Biochemist: The target is a DUF6881 domain-containing protein from Actinomycetes.

Target sequence: MKYLKVKWNHQHPEEPVYFYSELSPERYEVRKIQIYGDGHRDWASETSEHGSAFLAEIQFPSLEEISSDADVQAWDISAEEFEALWQETVNSNEPGSGE

Starting nanobody, numbered sequentially: EVQLVESGGGQVETGGSLRLSCQASGSWSSPIADAWFRQRPGKEREFVATIFKKKGETTYGSSVKGRFTISRDNAKSTVYLQMNSLKPEDTAVYYCYAFVGFEWSWGQGTQVTVSS

This is the structural model for those sequences.
């Protein structure tokens, strides 16, 4: 498994500014978190979708392809960093969470 | 916001050719990756082809490999699907699918009908 973090620099409040992706060895996205400028998060997995997030339907571009856009910064992250964020995100958005 | 507009669909006889176009429009970057999918009558949407912007690397579905060619014109933010040796089984709605502004977007589709 590979884990990516992406920062997208833009001025559109309706679009996410950070993306986190879990990729299979074949580079298919299997989990995603996207974070907006106001801090809210949408996420997706192979079995669930929350908000406007849904998984890529083709193999993910290479890090080199993603980084070719001057407004995008991308790098590998650890499985531990991704999993911690995933658990925080999913638990915060479950019905009845925080009640 | 990014919009994808397909064109070039229509009716053609078996053995004929068509060229589909998909033009991305919007206020920010051009697509990093582009793909074509199709939905044949009564079937689920299936992968046709993909191309990546920087290296131009392409991949094809097995049913179209050797007959279809995906390409792009970066200056026009346009992706093409050249379809040769068309068969009735290629009859479908063809959809553009693009990775733009780090989001995946679908076009509205264009009908291709191949008569026997």
């Amino acid at each position: 498994m590979k884990y990516l973090k992406v920062k997208w620099n833009h001025q559109h409040p309706e679009e996410p500014v950070y993306f986190y992706s879990e990729l299979s060895p074949e580079r298919y996205e299997v989990r995603k978190i996207q974070i907006y400028g106001d801090g809210h998060r949408d996420w997706a997995s192979e079995t669930s979708e929350h908000g406007s997030a849904f998984l890529a339907e083709i193999q993910f571009p290479s890090l080199e392809e993603i980084s070719s856009d001057a407004d995008v910064q991308a790098w590998d992250i650890s499985a531990e960093e991704f999993e911690a964020l995933w658990q925080e995100t999913v638990n915060s958005n479950e019905p009845g969470s925080g009640e | 916001e990014v919009q994808l507009v397909e064109s070039g669909g229509g009716q053609v006889e078996t053995g004929g050719s068509l060229r589909l176009s998909c033009q991305a429009s919007g206020s920010w970057s051009s697509p990093i990756a582009d793909a074509w999918f199709r939905q044949r009558p009564g079937k689920e949407r299936e992968f046709v082809a993909t191309i990546f912007k920087k290296k131009g690397e392409t991949t094809y579905g097995s049913s179209v490999k050797g007959r279809f060619t995906i390409s792009r014109d970066n200056a026009k933010s346009t992706v093409y699907l050249q379809m040769n040796s068309l068969k009735p089984e290629d009859t479908a709605v063809y959809y553009c699918y693009a990775f733009v502004g780090f989001e995946w977007s679908w076009g509205q589709g264009t009908q291709v009908t191949v008569s026997s």

Structural biologist: All structures and effects here come from computation, not from experimental measurement.

Biochemist: What does T50D + G101R do to the nanobody?

Structural biologist: It is predicted to be deleterious, with no reliable binding mode. In the starting design, our template, T50 in CDR2 grazes target I58 and G101 in CDR3 grazes target W8. Charges may sit poorly beside those hydrophobic residues.

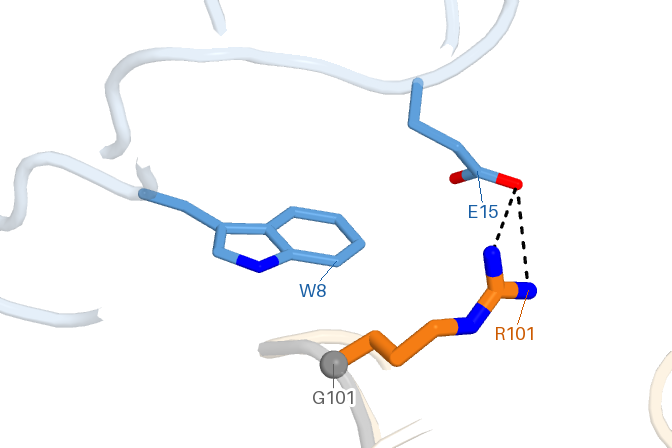
G101R near target W8 and E15, with old side chains gray, new ones orange and target residues blue in all close-ups. These views use one predicted model apiece and draw its polar contacts as dashes; the text counts only contacts that most of the models share.

Biochemist: How about I32F + A35K + F52V?

Structural biologist: Also deleterious, by prediction, and the binder's placement becomes uncertain. I32 in CDR1 and F52 in CDR2 rest against target P61 and E65, while A35 meets target I58. Reshaping that pair and putting a charge beside isoleucine could each spoil the fit.

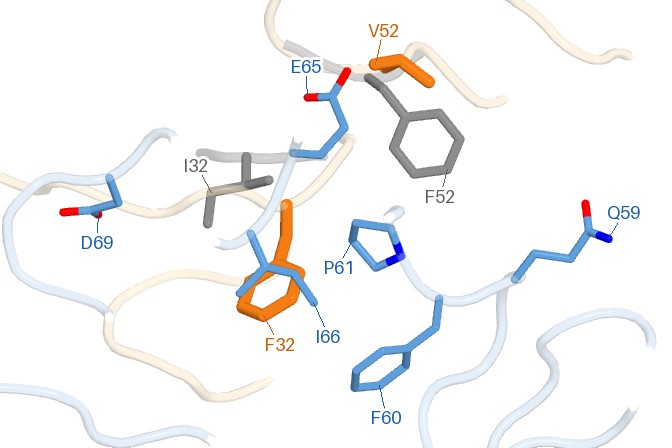
I32F + F52V overlaid on the template complex, near target P61, E65 and I66.

Biochemist: And Y97W + F99V, in CDR3?

Structural biologist: The predicted effect is deleterious, leaving no dependable complex. Y97 hydrogen-bonds to the backbone of target E57 and lies against I58; F99 touches target P61. Tryptophan lacks the hydroxyl and valine has less reach, so either may be responsible.

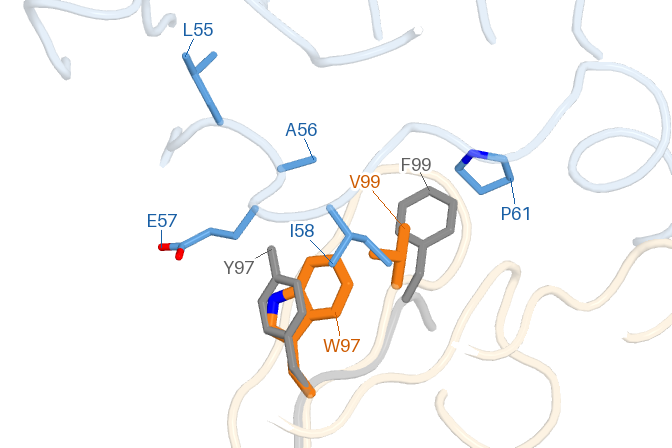
Y97W + F99V overlaid on the template complex, near target E57, I58 and P61.

Biochemist: What about A35N + F52Y?

Structural biologist: That is predicted to be deleterious, again without a trustworthy structure. Asparagine brings a polar amide where alanine meets target I58, which may be costly. Tyrosine retains the ring that faces target P61 and E65, but its own effect cannot be separated out.

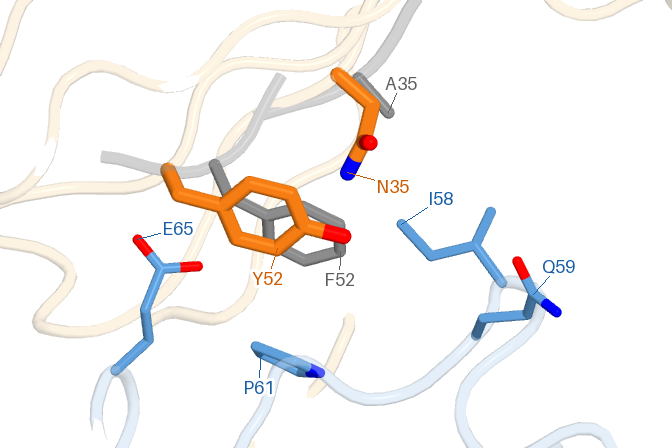
F52Y + A35N near target I58, Q59, P61 and E65.

Biochemist: How does S29N + F52A + K55R fare?

Structural biologist: It comes out deleterious, with no convincing predicted arrangement. In the template, S29 in CDR1 hydrogen-bonds to target D69, and K55 in CDR2 only brushes target E64 and E65. Disturbing that bond or removing the F52 ring might account for it.

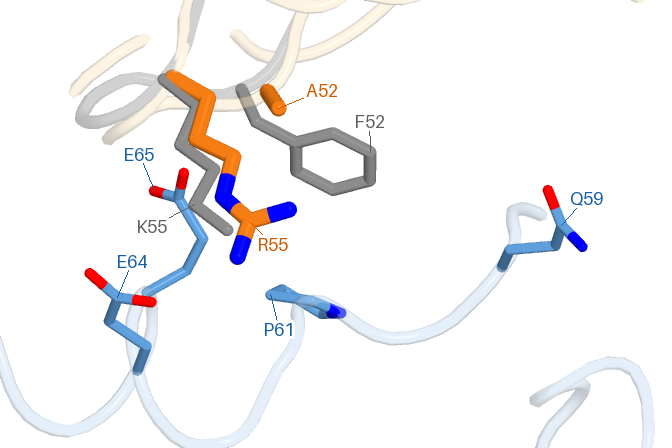
K55R + F52A overlaid on the template complex, near target P61, E64 and E65.

Biochemist: What happens with S29L + G101N?

Structural biologist: The prediction is neutral, so the template stays. Leucine gives up the hydrogen bond to target D69 but leans against both D69 and W8, and N101 meets W8 more fully than glycine. Added contact may offset the lost bond.

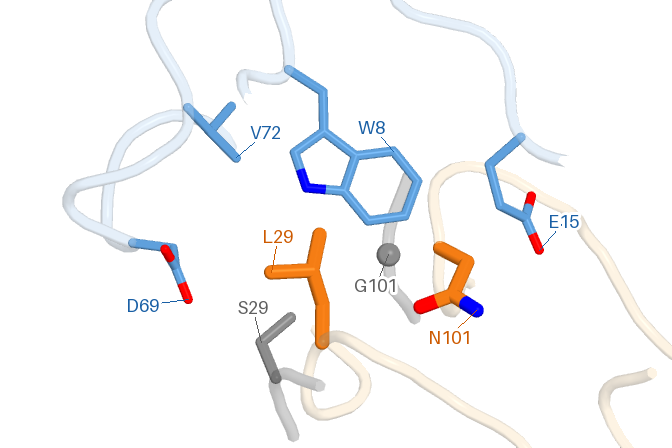
S29L + G101N near target W8 and D69.

Biochemist: And W28V + A33L + F102W?

Structural biologist: These are predicted to be deleterious together, and the complex is no longer well defined. W28 in CDR1 covers target W8, H12 and E15, while F102 in CDR3 nestles among target V6, W8, F19, F60 and I66. Shrinking one may lose contact and enlarging the other may cause crowding, as might leucine at 33, near target I58 and P61.

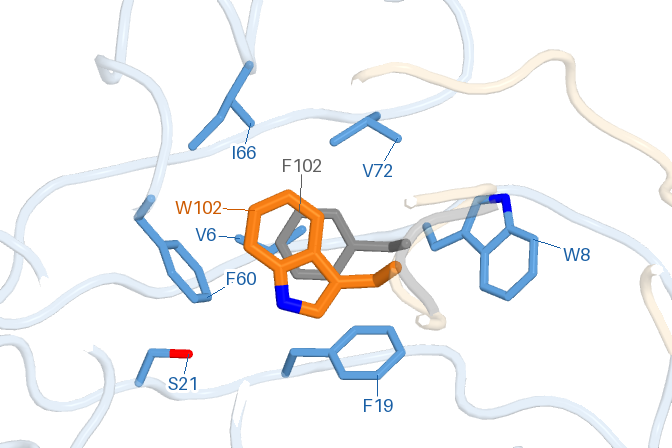
F102W among target V6, W8, F19, F60 and I66.

Biochemist: What does K54R + W104E do?

Structural biologist: It is predicted to be beneficial and becomes the template. In CDR2, arginine shifts the salt bridge at 54 from target E64 to E65. In CDR3, E104 trades tryptophan's contacts with target A56 and I58 for a salt bridge to target K32, though it nears the like-charged target E29. The new pairings may outweigh the losses, which include binder W28 leaving target E15 and binder A35 leaving I58.

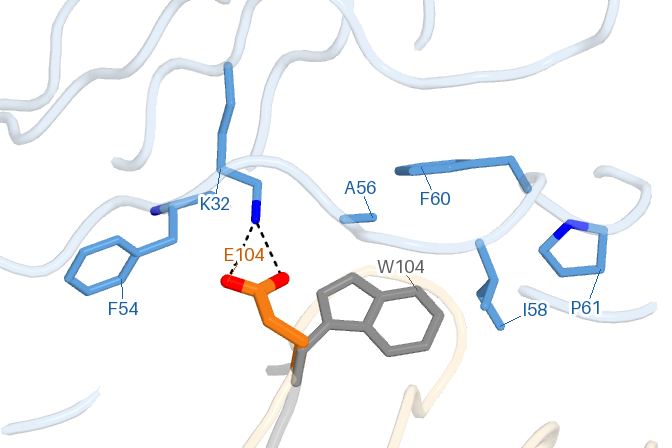
W104E near target K32, A56 and I58.

Biochemist: What about Y97H + E103V?

Structural biologist: Strongly deleterious, the prediction says, with no credible placement. E103 in CDR3 touches target F19 and sits near the like-charged E15, so valine might relieve some repulsion. However, the shorter histidine may fail to reproduce Y97's bond to the target E57 backbone.

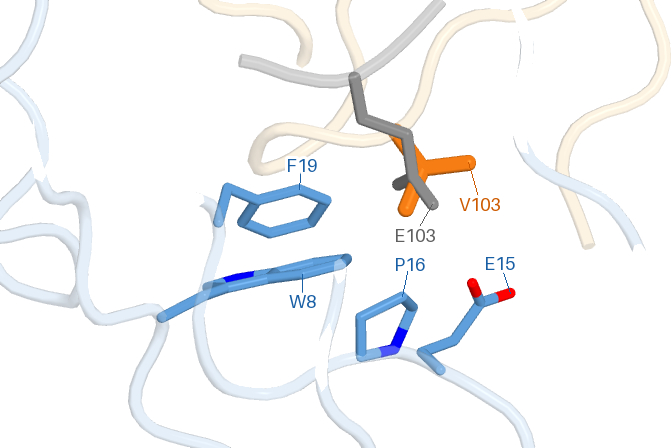
E103V near target E15 and F19.

Biochemist: And I32L + F52L?

Structural biologist: This pair is predicted to be neutral and is not kept. L32 retains target P61 and adds E65, and framework W106 picks up target F54. L52 makes no lasting contact, but F52 only skims target I58 in this template, so there is probably little to lose.

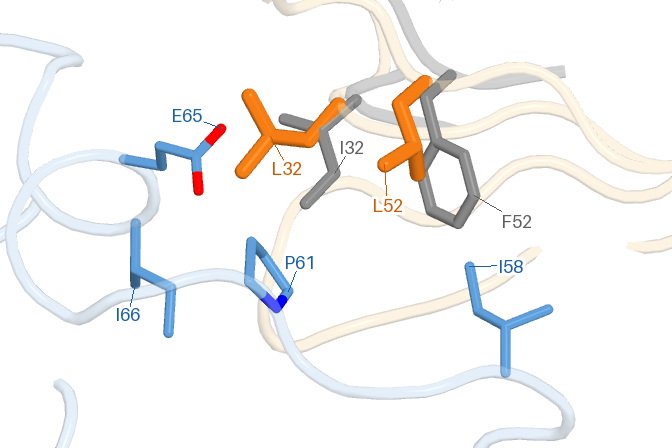
I32L + F52L near target I58, P61 and E65.

Biochemist: How about F52Y + K55S + G101L?

Structural biologist: The predicted effect is beneficial, giving a new template. Y52 hydrogen-bonds to the target Q59 backbone and lies against P61 and E65. S55 bonds to target E65 through both side chain and backbone, where lysine had no steady contact. L101 reaches target V6, F19 and I66, and its backbone bonds to target K32. Meanwhile, binder F102 leaves target V6 and gains P16. Hydroxyls finding partners and leucine covering hydrophobic surface could all contribute.

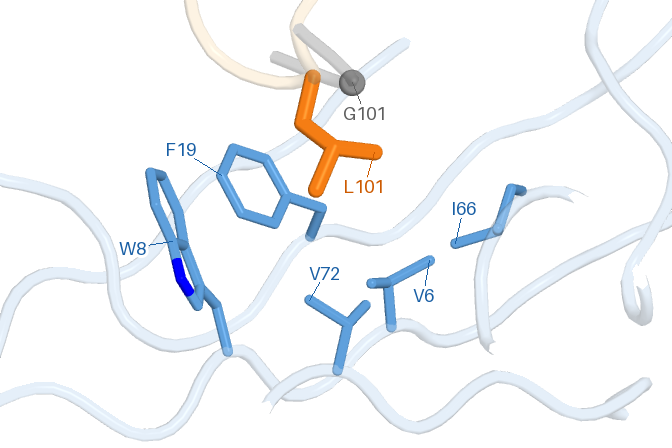
G101L near target V6, F19 and I66, with the previous binder overlaid on the new complex.

Biochemist: What comes of Y52F + F99N?

Structural biologist: It is predicted to be strongly deleterious. F52 keeps target P61 and E65 but loses the bond to Q59. F99 spans target A56, I58, F60 and P61, whereas asparagine merely grazes A56. Uncovering that hydrophobic patch is plausibly costly, though both losses come together.

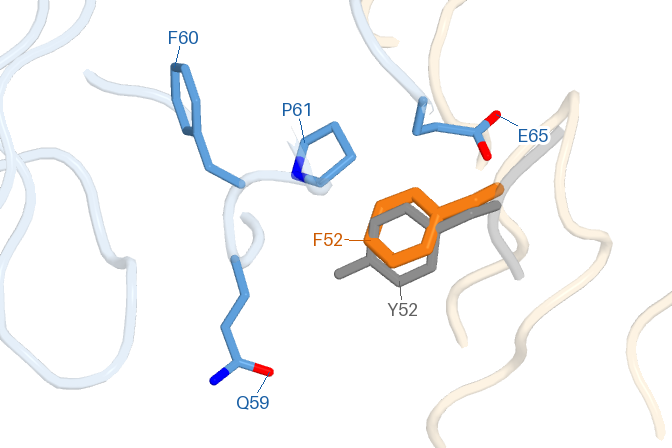
Y52F near target Q59, P61 and E65.

Biochemist: And I32Y + E103V?

Structural biologist: Deleterious, according to the prediction. Y32 moves off target P61 to reach I66 and D69, hydrogen-bonding to the latter. V103 loses only glutamate's glancing touch on target F54. The contacts do not clearly explain this result.

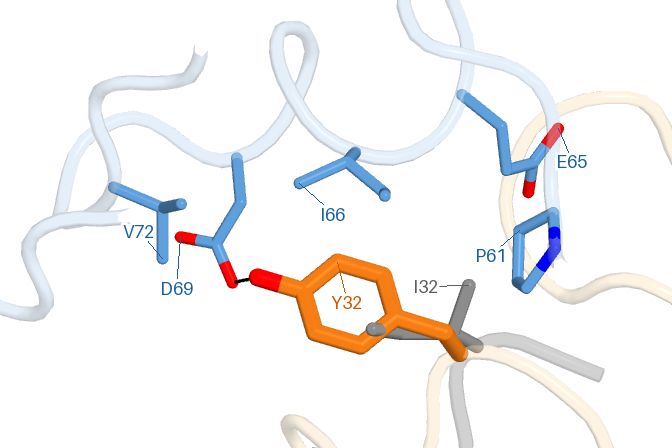
I32Y near target P61, I66 and D69.

Biochemist: What about Y52I + F102L?

Structural biologist: This design is predicted to be deleterious. I52 keeps target E65 but loses P61 and the Q59 bond. L102 exchanges target W8 and P16 for V6 and F60, keeps F19, and takes over L101's backbone bond to target K32. Binder R54 and S55 also lose bonds to target E65, suggesting a loosened CDR2.

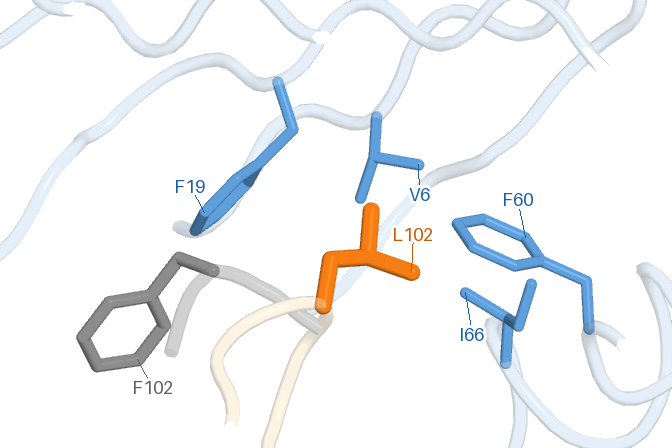
F102L near target V6, F19 and F60, with the previous binder overlaid on the new complex.

Biochemist: How does I32L + V100S do?

Structural biologist: It is predicted to be strongly beneficial and is carried forward. L32 adds target I66 to P61, while S100 in CDR3 just brushes target F54, where valine had no stable contact. Binder L101 gains target F60, and F102 gains target E15. The loops may settle better, but these modest shifts hardly explain so large a gain. Since I32L also appears in a neutral design, it cannot simply take the credit.

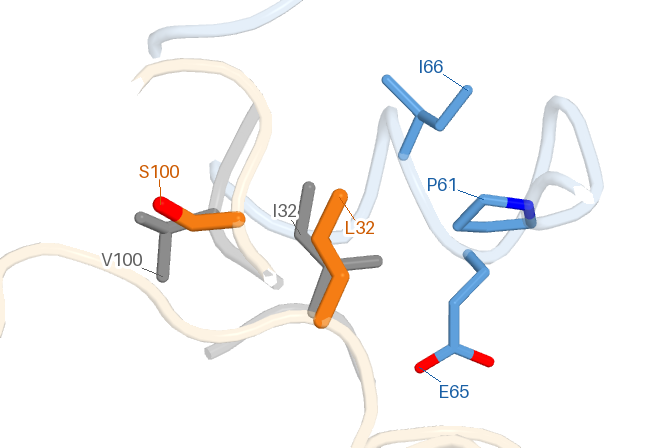
I32L + V100S, with target P61, E65 and I66.

Biochemist: And T59S + Y97F?

Structural biologist: The prediction is strongly deleterious. Binder position 59, in CDR2, grazes target Q59 either way. F97 still lies against target E57 and I58 but cannot bond to the E57 backbone, which binder E104 now engages. Binder T50 also loses target I58, and F99 loses target F54. The missing hydroxyl is the likelier cause.

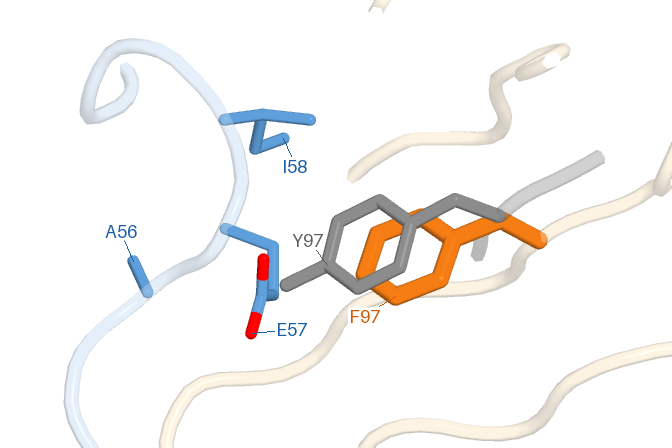
Y97F near target A56, E57 and I58.

Biochemist: What does R54M + S55G + Y97H do?

Structural biologist: It is predicted to be deleterious. M54 preserves arginine's backbone bond to target E65 and its contact with S68, and adds E64. However, G55 loses serine's bonds to E65, and H97 lets go of target E57, only skimming I58. Those lost hydrogen bonds probably matter most.

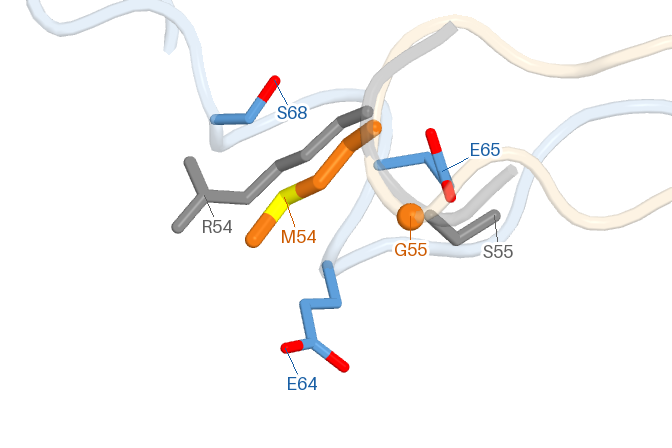
R54M + S55G near target E64, E65 and S68.

Biochemist: What about L32R + Y52K?

Structural biologist: Strongly deleterious is the predicted outcome, with no reliable complex. Both template residues lie against target P61, and L32 also meets target I66. Despite the acidic residues nearby, flexible charged side chains seem ill suited to covering this nonpolar surface.

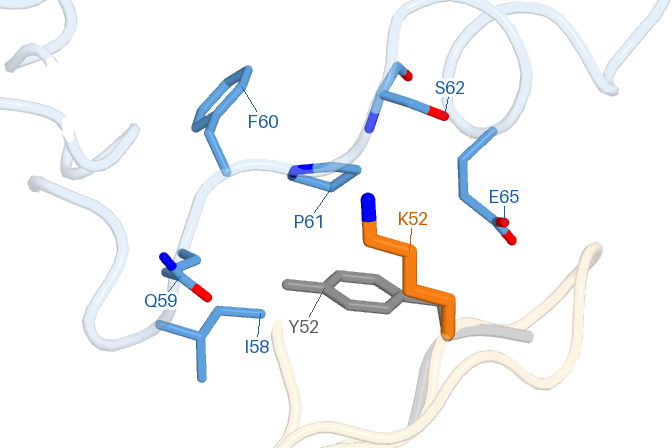
Y52K overlaid on the template complex, near target Q59, P61 and E65.

Biochemist: Which design is best overall?

Structural biologist: The one carrying I32L + F52Y + K54R + K55S + V100S + G101L + W104E. It is predicted to be far better than the start, with a confidently modelled interface.

Final sequence: EVQLVESGGGQVETGGSLRLSCQASGSWSSPLADAWFRQRPGKEREFVATIYKRSGETTYGSSVKGRFTISRDNAKSTVYLQMNSLKPEDTAVYYCYAFSLFEESWGQGTQVTVSS

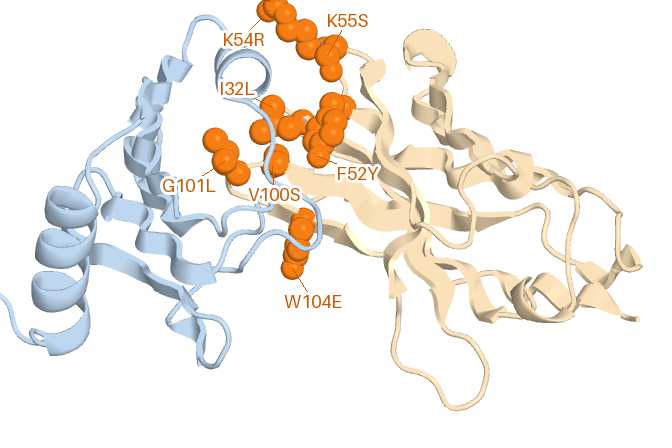
The final complex, with the target pale blue, the binder pale orange and changed side chains as orange spheres.

Biochemist: So what does this target want from a binder?

Structural biologist: The predictions favor hydrophobic coverage bordered by hydrogen bonds, though changes always come in groups, so individual roles are inferred. Binder F99 covers target A56, I58, F60 and P61, and L101 and F102 together cover target V6, W8, P16 and F19. An aliphatic residue at binder 32 suits target P61 and I66.

Tyrosines are favored at binder 97 and 52, where they combine ring contact with bonds to the backbone of target E57 and Q59. The backbone of binder residues 53 to 55, helped by serine at 55, holds target E65. The best design also has arginine at 54, serine at 100 and glutamate at 104, although its contacts no longer include their earlier salt bridges.

The predictions discourage replacing Y97, shrinking F99, resizing F102, putting aromatics at 32, and adding charges at binder 32, 35, 50, 52 or 101, beside the target's hydrophobic surface.